# Antibody Fv design against a Bacillus SH3 domain-containing protein

The binder covers a lysine-rich surface of strands and loops on an SH3 domain-containing protein from an unclassified Bacillus. All structures and binding outcomes here are computer predictions, not measurements.

Target sequence: MKKDVITKAGTINLGYSTASLGNGKYSVVMAATDTSKNRSSVTTTFVVKKVVKPKMGKVTVSRLNVRATTSTKSKVISTLKKNQSVTIVSTKGSWKKIKFGKATGYVSSKYIK

Starting Fv: VH: EVQLLESGGGLEQPGGSLRLSCVVSGFTRPVFGMNWVRQAPGKGLEWVAIIELGGGNKYHADSVKGRFTISRDDSKNTLFLQMNNLRAEDTAVYYCTTETEVNTYIPMEFWGQGTLVTVSS VL: DIVMTQSPLSLPVSPGEPASISCRSTQSLLSGGNNFLDWYLQKPGQSPQLLIYLASNRLSGVPDRFSGSGSGTYFTLKISRVEAEDFGVYYCVQGLNDWSTFGQGTKLEIK

Predicted structure:
């Protein structure tokens, strides 16, 4: 919470950053007291919904199968090489969903770091 | 519901500049890429630029390279096209598109309604 | 650079008749068992809409009168019986690169 002293009527732009806030709904309350001790306040509400950037991962084995679903019995749709970078879309148990080129697929989590 | 809303089109002189915007909303699944595709009056579709989510790779068509720059504001799900040194041949409707997953493929599934850019003396 | 060439550029068809549109690429679009070729329809006054992805897969909601086929450098879109809502411009699009390349378009129009 920050406090400023204002001695004249007018418009204020305080410019506070939301970078350190987590996701959620927040309120900003501006309160002012005049020289006669009258008090007023204005409340405005905003939502912080940060965009989560996809994480990059690297293949740790010489050859890694990419599969259509989260099963070792599902179709192998591609293979990756050691140190190949991929985009991690999500993690589902022992599997990671990845993007590679214009395709998606699943790989074992233990072979991506 | 998925919405793509382009804005920023208008009339400019050769050598001028415009910035196009596309606000993307309503997606419940990740958006893997965002494109600009243009269509000159009475002509076919021409790809202009792509920015990929994850890795941030950008690509521009040779016809606009060095003049146009694609960018994205991650915090607002907004796509931009900065268009500098405009030429008459840049006159077109500019569509924004998103690449989303269909099965294990990522095509240009969703398209905006387009914004018109006119470049004339 | 991959160049996509469509034929014909204009195709007059009466409702109820079949239609066939071809698309050629200067490089094979076959990679890893998939042909990276998509088909779009742009109806008059509308934005393009995806019909067929990866050469032969209909997007959900696309009628089964549309079929795509082909492999490598030559692809075909067929409409078994053209309906009034099918008129417009059809584009083939390569997706092998990180970017896309469009054919010139084929205008399907009432004969």
């Amino acid at each position: 919470m920050k406090k400023d002293v204002i001695t004249k009527a007018g418009t204020i732009n305080l410019g506070y950053s939301t970078a350190s806030l987590g996701n959620g709904k927040y309120s900003v309350v501006m309160a002012a007291t005049d020289t006669s001790k009258n008090r007023s306040s204005v409340t405005t509400t905003f939502v912080v919904k940060k965009v989560v950037k996809p994480k990059m991962g690297k293949v740790t084995v010489s050859r890694l199968n990419v599969r259509a679903t989260t099963s070792t019995k599902s179709k192998v749709i591609s293979t990756l090489k050691k140190n190949q970078s991929v985009t991690i879309v999500s993690t589902k148990g022992s599997w990671k969903k990845i993007k590679f080129g214009k395709a998606t697929g699943y790989v074992s989590s233990k072979y991506i770091k | 519901e998925v919405q793509l809303l382009e804005s920023g089109g208008g009339l400019e002189q050769p050598g001028g500049s415009l910035r196009l915007s596309c606000v993307v909303s309503g997606f419940t699944r990740p958006v893997f890429g965002m494109n600009w595709v243009r269509q000159a009056p009475g002509k076919g579709l021409e790809w202009v630029a792509i920015i990929e989510l994850g890795g941030g790779n950008k690509y521009h068509a040779d016809s606009v390279k060095g003049r146009f720059t694609i960018s994205r504001d991650d915090s607002k799900n907004t796509l931009f096209l900065q268009m500098n040194n405009l030429r008459a041949e840049d006159t077109a409707v500019y569509y924004c598109t998103t690449e989303t997953e269909v099965n294990t493929y990522i095509p240009m599934e969703f398209w905006g309604q387009g914004t018109l850019v006119t470049v004339s003396s | 650079d991959i160049v996509m060439t469509q034929s014909p550029l204009s195709l007059p068809v009466s409702p109820g008749e079949p239609a066939s549109i071809s698309c050629r690429s200067t490089q094979s679009l076959l990679s890893g068992g998939n042909n990276f070729l998509d088909w779009y329809l742009q109806k008059p006054g509308q934005s393009p809409q995806l019909l067929i992805y990866l050469a032969s897969n209909r997007l959900s909601g696309v009628p089964d009168r549309f079929s795509g086929s082909g492999s490598g450098t030559y692809f075909t879109l067929k409409i078994s019986r053209v309906e009034a809502e099918d008129f417009g411009v059809y584009y083939c699009v390569q997706g092998l690169n990180d970017w896309s390349t469009f054919g010139q378009g084929t205008k399907l129009e009432i004969k």

Binder residues are marked heavy or light and numbered sequentially along each chain, not by an antibody scheme.

## Candidate 1: light N97D

Light N97, in CDR-L3, only grazes target K102. Predicted binding worsens with N97D. The variant has no reliable pose, and so faint a contact does not explain the loss.

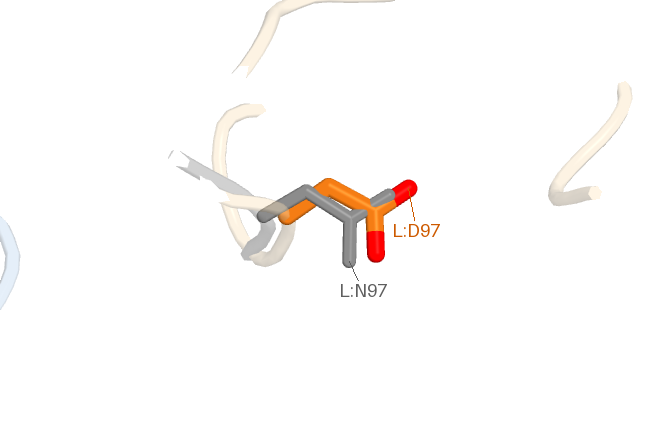
Light N97D on the earlier pose, old side chain gray and new orange, with no target residue (otherwise blue) near enough to draw. In every panel, a dashed line is a polar contact in that particular model; only those that persist from model to model count as bonds in the text.

## Candidate 2: heavy T104P

Heavy T104, in CDR-H3, shares a backbone hydrogen bond with target T104. The T104P variant is predicted to perform far worse than the starting design. It cannot be placed with confidence. Proline lacks an amide hydrogen and restricts the backbone, so it probably disrupts this pairing.

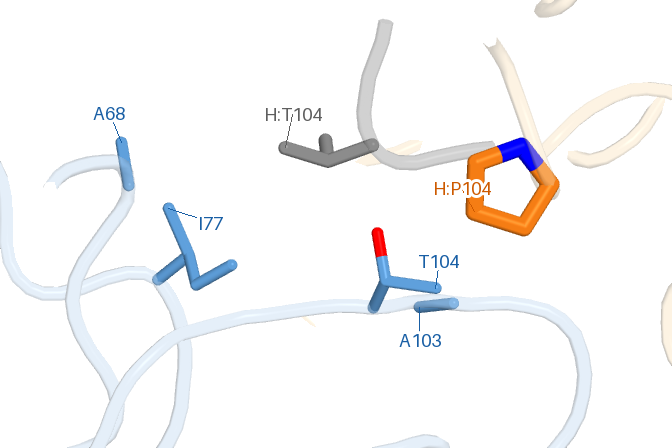
Heavy T104P on the earlier pose, with target A68, I77, A103 and T104.

## Candidate 3: heavy E101Q

Heavy E101, in CDR-H3, forms a salt bridge with target K97 and a hydrogen bond with target T104. The computed verdict on E101Q is an impaired binder. No dependable pose emerges, but glutamine keeps the size and hydrogen-bonding ability of glutamate, so the missing charge is the likely cause.

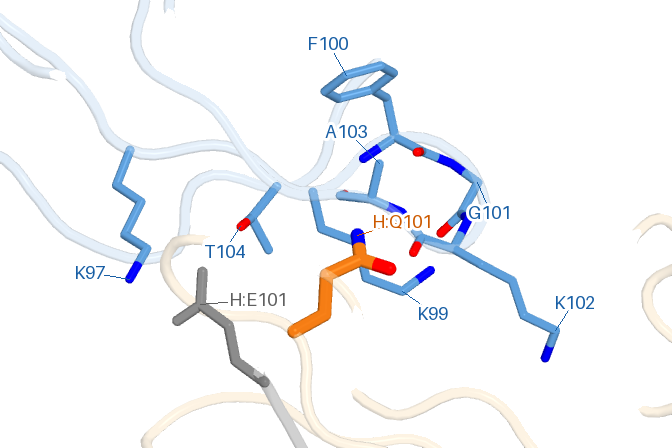
Heavy E101Q on the earlier pose, with target residues including K97, K99, K102 and T104.

## Candidate 4: heavy F32L, G54R, T104A and Y105W

Heavy F32 (CDR-H1) rests against target V89 and K99, and heavy G54 (CDR-H2) skims target P54, M56 and T87. In CDR-H3, heavy T104 pairs with the target backbone and heavy Y105 lies against target K102. The variant loses predicted affinity. Its placement is uncertain, and no single substitution can be blamed.

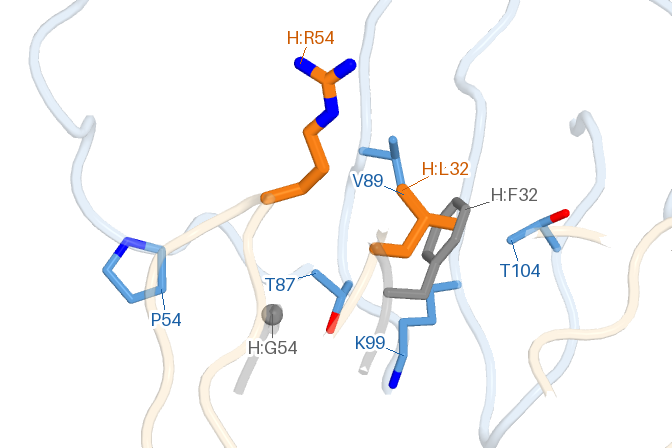
Heavy F32L and G54R, with target P54, T87, V89, K99 and T104.

## Candidate 5: heavy E101K

This substitution reverses the charge of heavy E101, the salt-bridge partner of target K97. E101K is expected to make the Fv bind worse, so the starting design remains the best design so far. No trustworthy pose results. That both glutamine and lysine fall short suggests that target K97 favors an acidic partner.

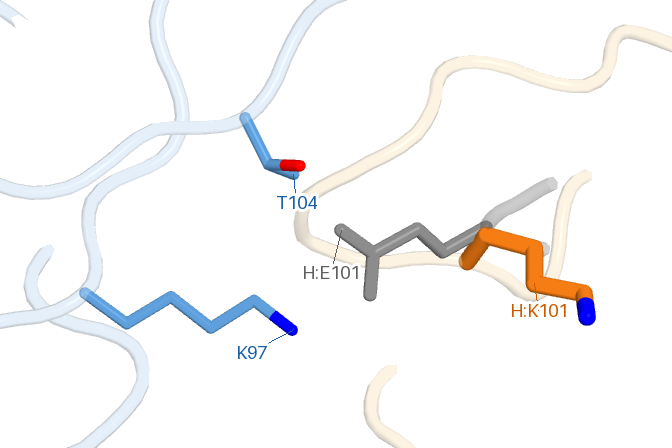
Heavy E101K on the earlier pose, with target K97 and T104.

## Candidate 6: heavy N103H

Heavy N103, in CDR-H3, makes marginal contact with target T104. Predicted binding improves with N103H, which is carried forward.

The histidine only brushes target K97 and T104. Elsewhere, heavy L53 settles against target K53 and light F36 against target K102, while heavy E101 loses its hydrogen bond to target T104. The benefit may therefore be indirect, through a shift in how the loops sit.

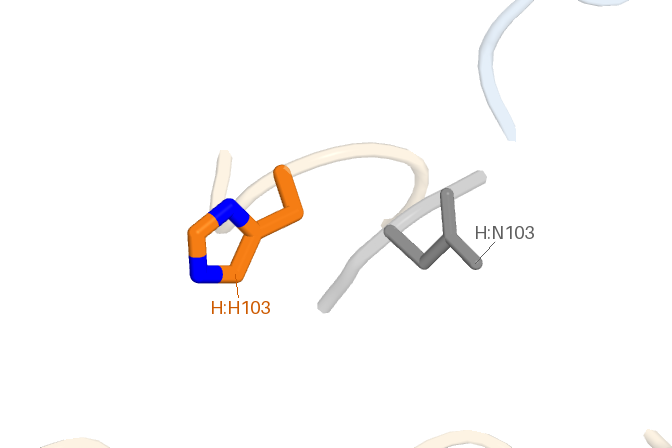
Heavy N103H, with no target residue close enough to draw.

## Candidate 7: heavy G55W and E99K, light N97L and W99E

Heavy G55 (CDR-H2) just reaches target M56. Heavy E99 (CDR-H3) forms a salt bridge with target K102, which light N97 and W99 (CDR-L3) graze. The variant is predicted to perform far worse than the best design so far. It has no reliable pose. Turning a salt bridge into a pair of lysines plausibly hurts, though that change is not tested alone.

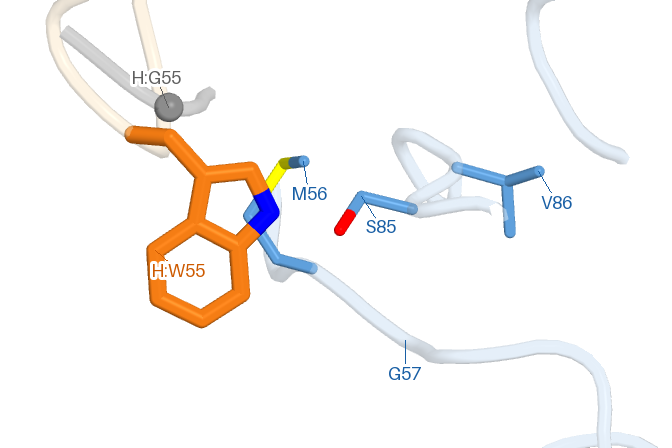
Heavy G55W on the earlier pose, with target M56, G57, S85 and V86.

## Candidate 8: heavy P30G and Y105F, light F36Y and N97G

Heavy P30 (CDR-H1) sits against target V52, heavy Y105 against target K102, and light F36 (CDR-L1) against target K102 and A103. Light N97 skims that same lysine. The computed result is a severely impaired binder. No convincing pose is found. Two new glycines could loosen the loops, but their effect cannot be separated from the aromatic swaps.

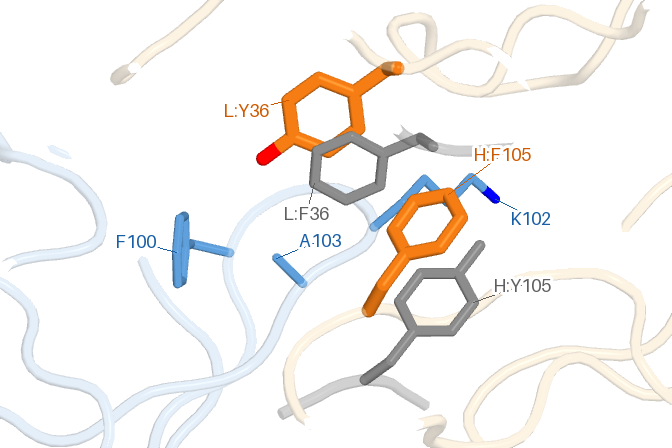
Heavy Y105F and light F36Y, with target F100, K102 and A103.

## Candidate 9: heavy V31I, F32L, L53N and I106Y

Heavy V31 (CDR-H1) contacts target V51 and pairs with the backbone of target V52. Heavy F32 covers target P54, T87, V89 and K99, and heavy L53 (CDR-H2) meets target K53. Heavy I106 (CDR-H3) lies against target K99 and T104 and pairs with the backbone of target K102. The variant roughly keeps its predicted affinity and is not adopted.

The pose changes. Heavy I31 and N53 make no steady contact, heavy L32 meets target K99 and K102, and heavy Y106 keeps the backbone bond while touching target K102 and T104. A tie in another pose says little about each substitution in the earlier one.

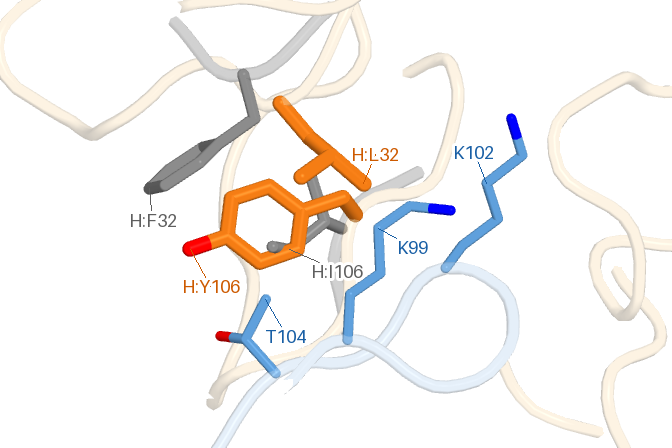
Heavy F32L and I106Y, with the old binder laid onto the new pose beside target K99, K102 and T104.

## Candidate 10: heavy F27G, T104G and Y105R, light G95L

Heavy F27 (CDR-H1) grazes target V51, and heavy T104 pairs with the backbone of target T104. Heavy Y105 rests on target K102, which light G95 (CDR-L3) scarcely reaches. Together the substitutions are expected to make the Fv bind better, and all four are carried forward.

Light L95 now presses against target K102, and heavy G104 preserves the backbone pairing without a side chain. Heavy G27 only skims target K49, as heavy R105 does target K102 and A103. Heavy E52 gains a salt bridge with target K99, heavy V24 meets target V51, and heavy S25 hydrogen-bonds to the backbone of target V47, while heavy L53 leaves target K53. The added packing and charge pairing may explain the gain, but the credit belongs to the set.

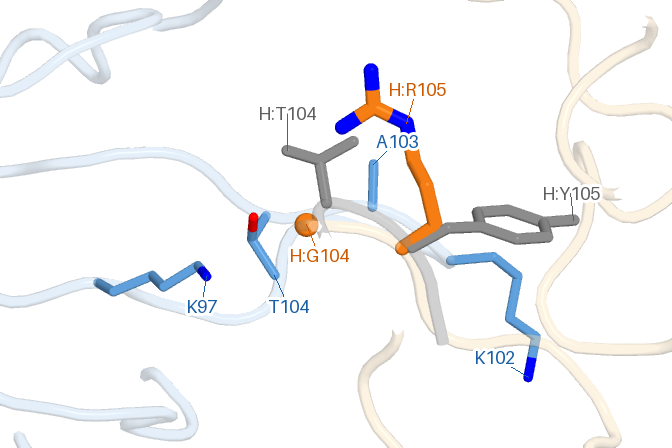
Heavy T104G and Y105R, with the old binder laid onto the new pose beside target K97, K102, A103 and T104.

## Candidate 11: heavy G27I

Heavy G27 has only a faint contact with target K49. Predicted binding holds with G27I, which is not kept. The isoleucine finds no steady partner, and heavy D74 loses its salt bridge and packing with target K53, suggesting that this bridge is dispensable.

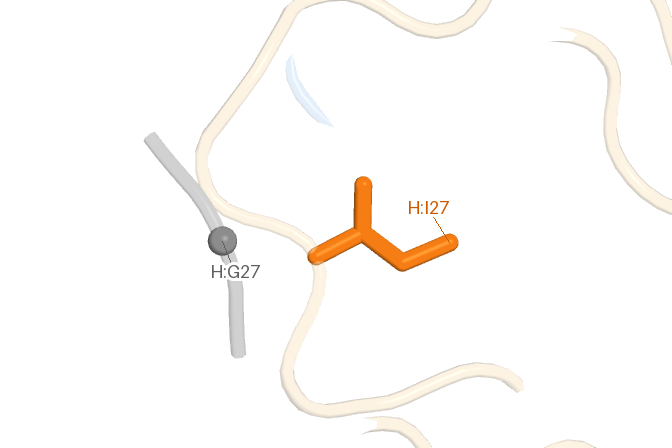
Heavy G27I, with no target residue near enough to show.

## Candidate 12: heavy V31N and I50E, light L95Y and N97Q

Heavy V31 lies along target V51 and V52. Light L95 presses on target K102, while heavy I50 (CDR-H2) and light N97 graze it. The variant is predicted to perform far worse than the best design so far. Its pose is unresolved. Making two hydrophobic side chains polar, or crowding target K102 with tyrosine, could each contribute.

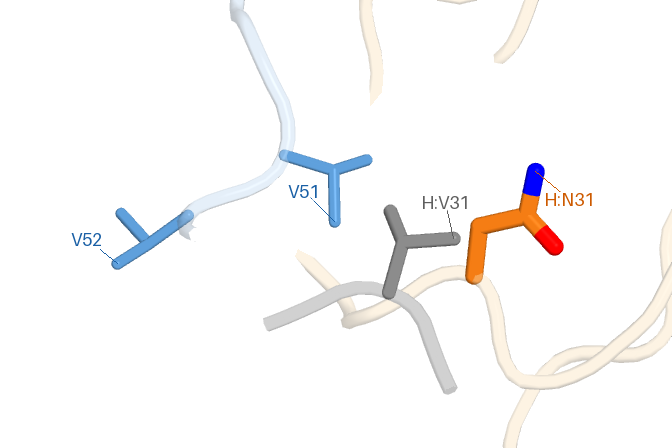
Heavy V31N, with target V51 and V52.

## Candidate 13: heavy G26W

Heavy G26, in CDR-H1, just reaches target K49. The G26W variant keeps about the same predicted affinity and is not adopted.

The tryptophan lies on target V51 and makes a backbone bond with target K49. Heavy K76 and T78 gain contacts with target S20 and A19 respectively, while heavy P30 leaves target V52. Gains and losses may offset each other.

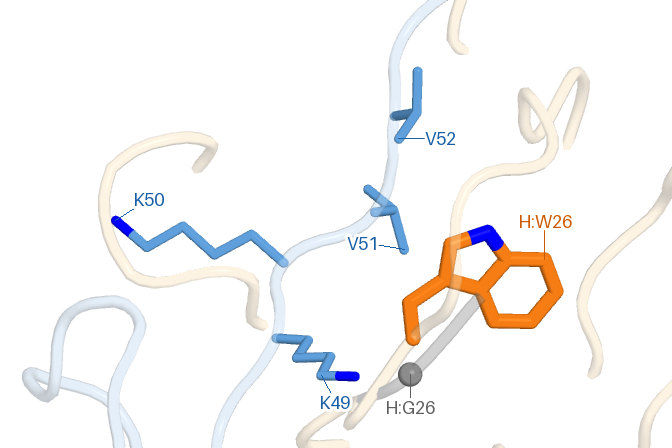
Heavy G26W, with target K49, K50, V51 and V52.

## Candidate 14: heavy R29E

Heavy R29, in CDR-H1, brushes target V52. R29E is expected to make no real difference to binding and is not kept. Glutamate makes the same faint contact, so charge probably matters little where neither side chain engages a target lysine.

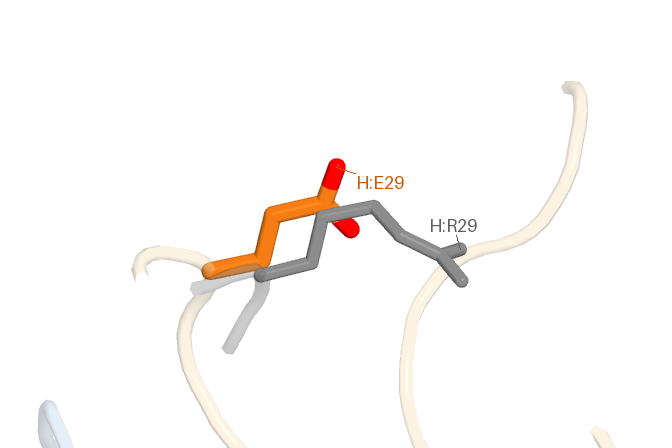
Heavy R29E, with no target residue close enough to appear.

## Candidate 15: heavy I106Y

Heavy I106 nestles against target K99, K102 and T104 and pairs with the backbone of target K102. Predicted binding worsens with I106Y alone.

Tyrosine still touches both lysines and hydrogen-bonds to target T104, but the backbone pairings at heavy 104 and 106 both disappear. So do the salt bridge from heavy E52 to target K99 and the hydrogen bond from light D98 to target K102. The larger ring probably displaces the loop in this pose. Candidate 9 accommodates it, but with other substitutions and a different pose.

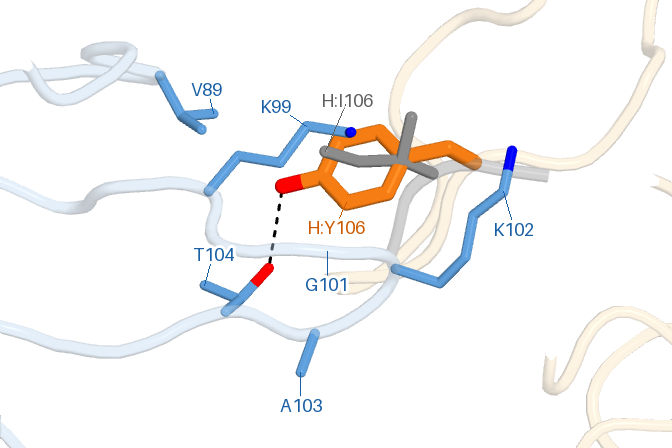
Heavy I106Y, with target residues including V89, K99, K102 and T104.

## Candidate 16: heavy V31I

Heavy V31 touches target V51 and shares a backbone bond with target V52. The V31I variant is predicted to perform on par with the best design so far, and valine stays. Isoleucine keeps both contacts, as might be expected of a similar branched, hydrophobic side chain.

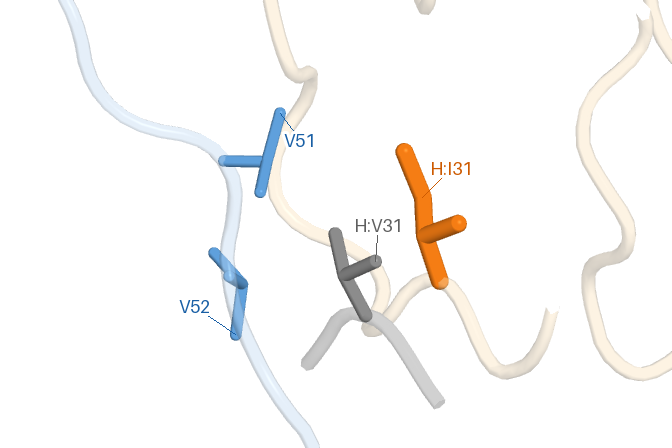
Heavy V31I, with target V51 and V52.

## Candidate 17: light F36N

Light F36 rests against target K102 and A103. The computed verdict on F36N is an improved binder, and the substitution is kept.

Asparagine only grazes target A103. Heavy E99 and R105 now pack against target K102, and heavy K76 against target S20. Packing is lost between heavy F32 and target K99 and between heavy D74 and target K53, as is the bond from light D98 to target K102. Removing the ring may let CDR-H3 close around that lysine.

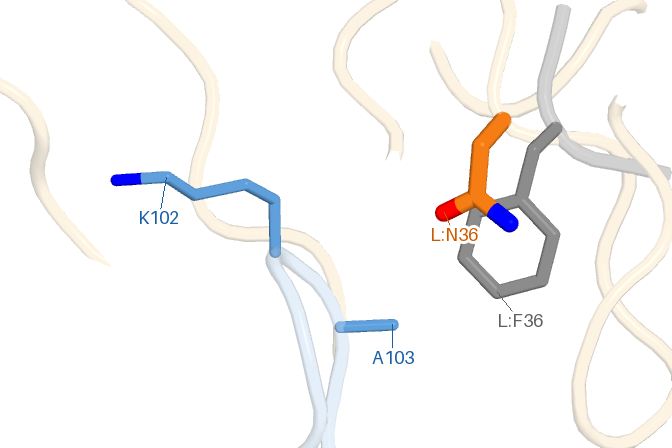
Light F36N, with target K102 and A103.

## What this target wants from a binder

Candidate 17 is the best design overall and is predicted to bind far better than the start, with a confidently modelled interface. It carries heavy F27G, N103H, T104G and Y105R, and light F36N and G95L.

Final Fv: VH: EVQLLESGGGLEQPGGSLRLSCVVSGGTRPVFGMNWVRQAPGKGLEWVAIIELGGGNKYHADSVKGRFTISRDDSKNTLFLQMNNLRAEDTAVYYCTTETEVHGRIPMEFWGQGTLVTVSS VL: DIVMTQSPLSLPVSPGEPASISCRSTQSLLSGGNNNLDWYLQKPGQSPQLLIYLASNRLSGVPDRFSGSGSGTYFTLKISRVEAEDFGVYYCVQLLNDWSTFGQGTKLEIK

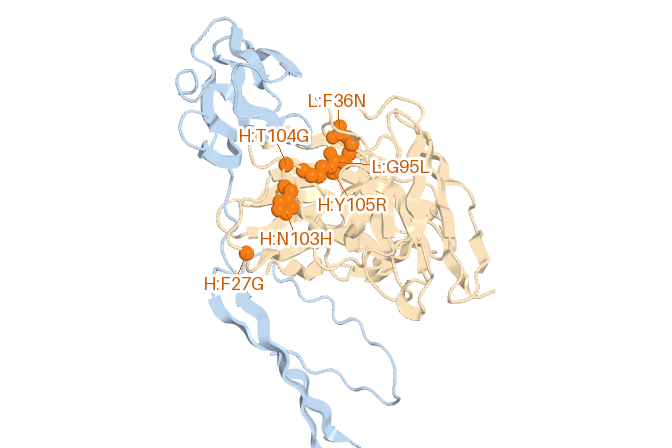
The final complex, target pale blue and binder pale orange, with side chains that differ from the start as orange spheres.

The predictions favor acids placed directly against the target's lysines. Heavy E101 pairs with target K97, heavy E99 with target K102, and heavy E52 with target K99 and K102, though only heavy E101 is tested alone. They also favor backbone pairing along CDR-H3, with glycine or threonine at heavy 104 and isoleucine at heavy 106. Around target K102, the preferred arrangement has packing from light L95 and heavy R105, with asparagine rather than phenylalanine at light 36. Histidine is favored over asparagine at heavy 103.

Hydrophobic heavy P30, V31 and F32 cover target V51, V52, P54, T87 and V89, and isoleucine serves equally well at heavy 31. Heavy framework residues, including V23, S25, N77 and T78, extend the modelled interface over target T18 to S20 and V47 to V51, but are not varied.

The predictions argue against proline at heavy 104, losing the acid at heavy 101, tyrosine at heavy 106 in this pose, and aspartate at light 97. Extra bulk at heavy 26 or 27 and negative charge at heavy 29 bring no predicted gain.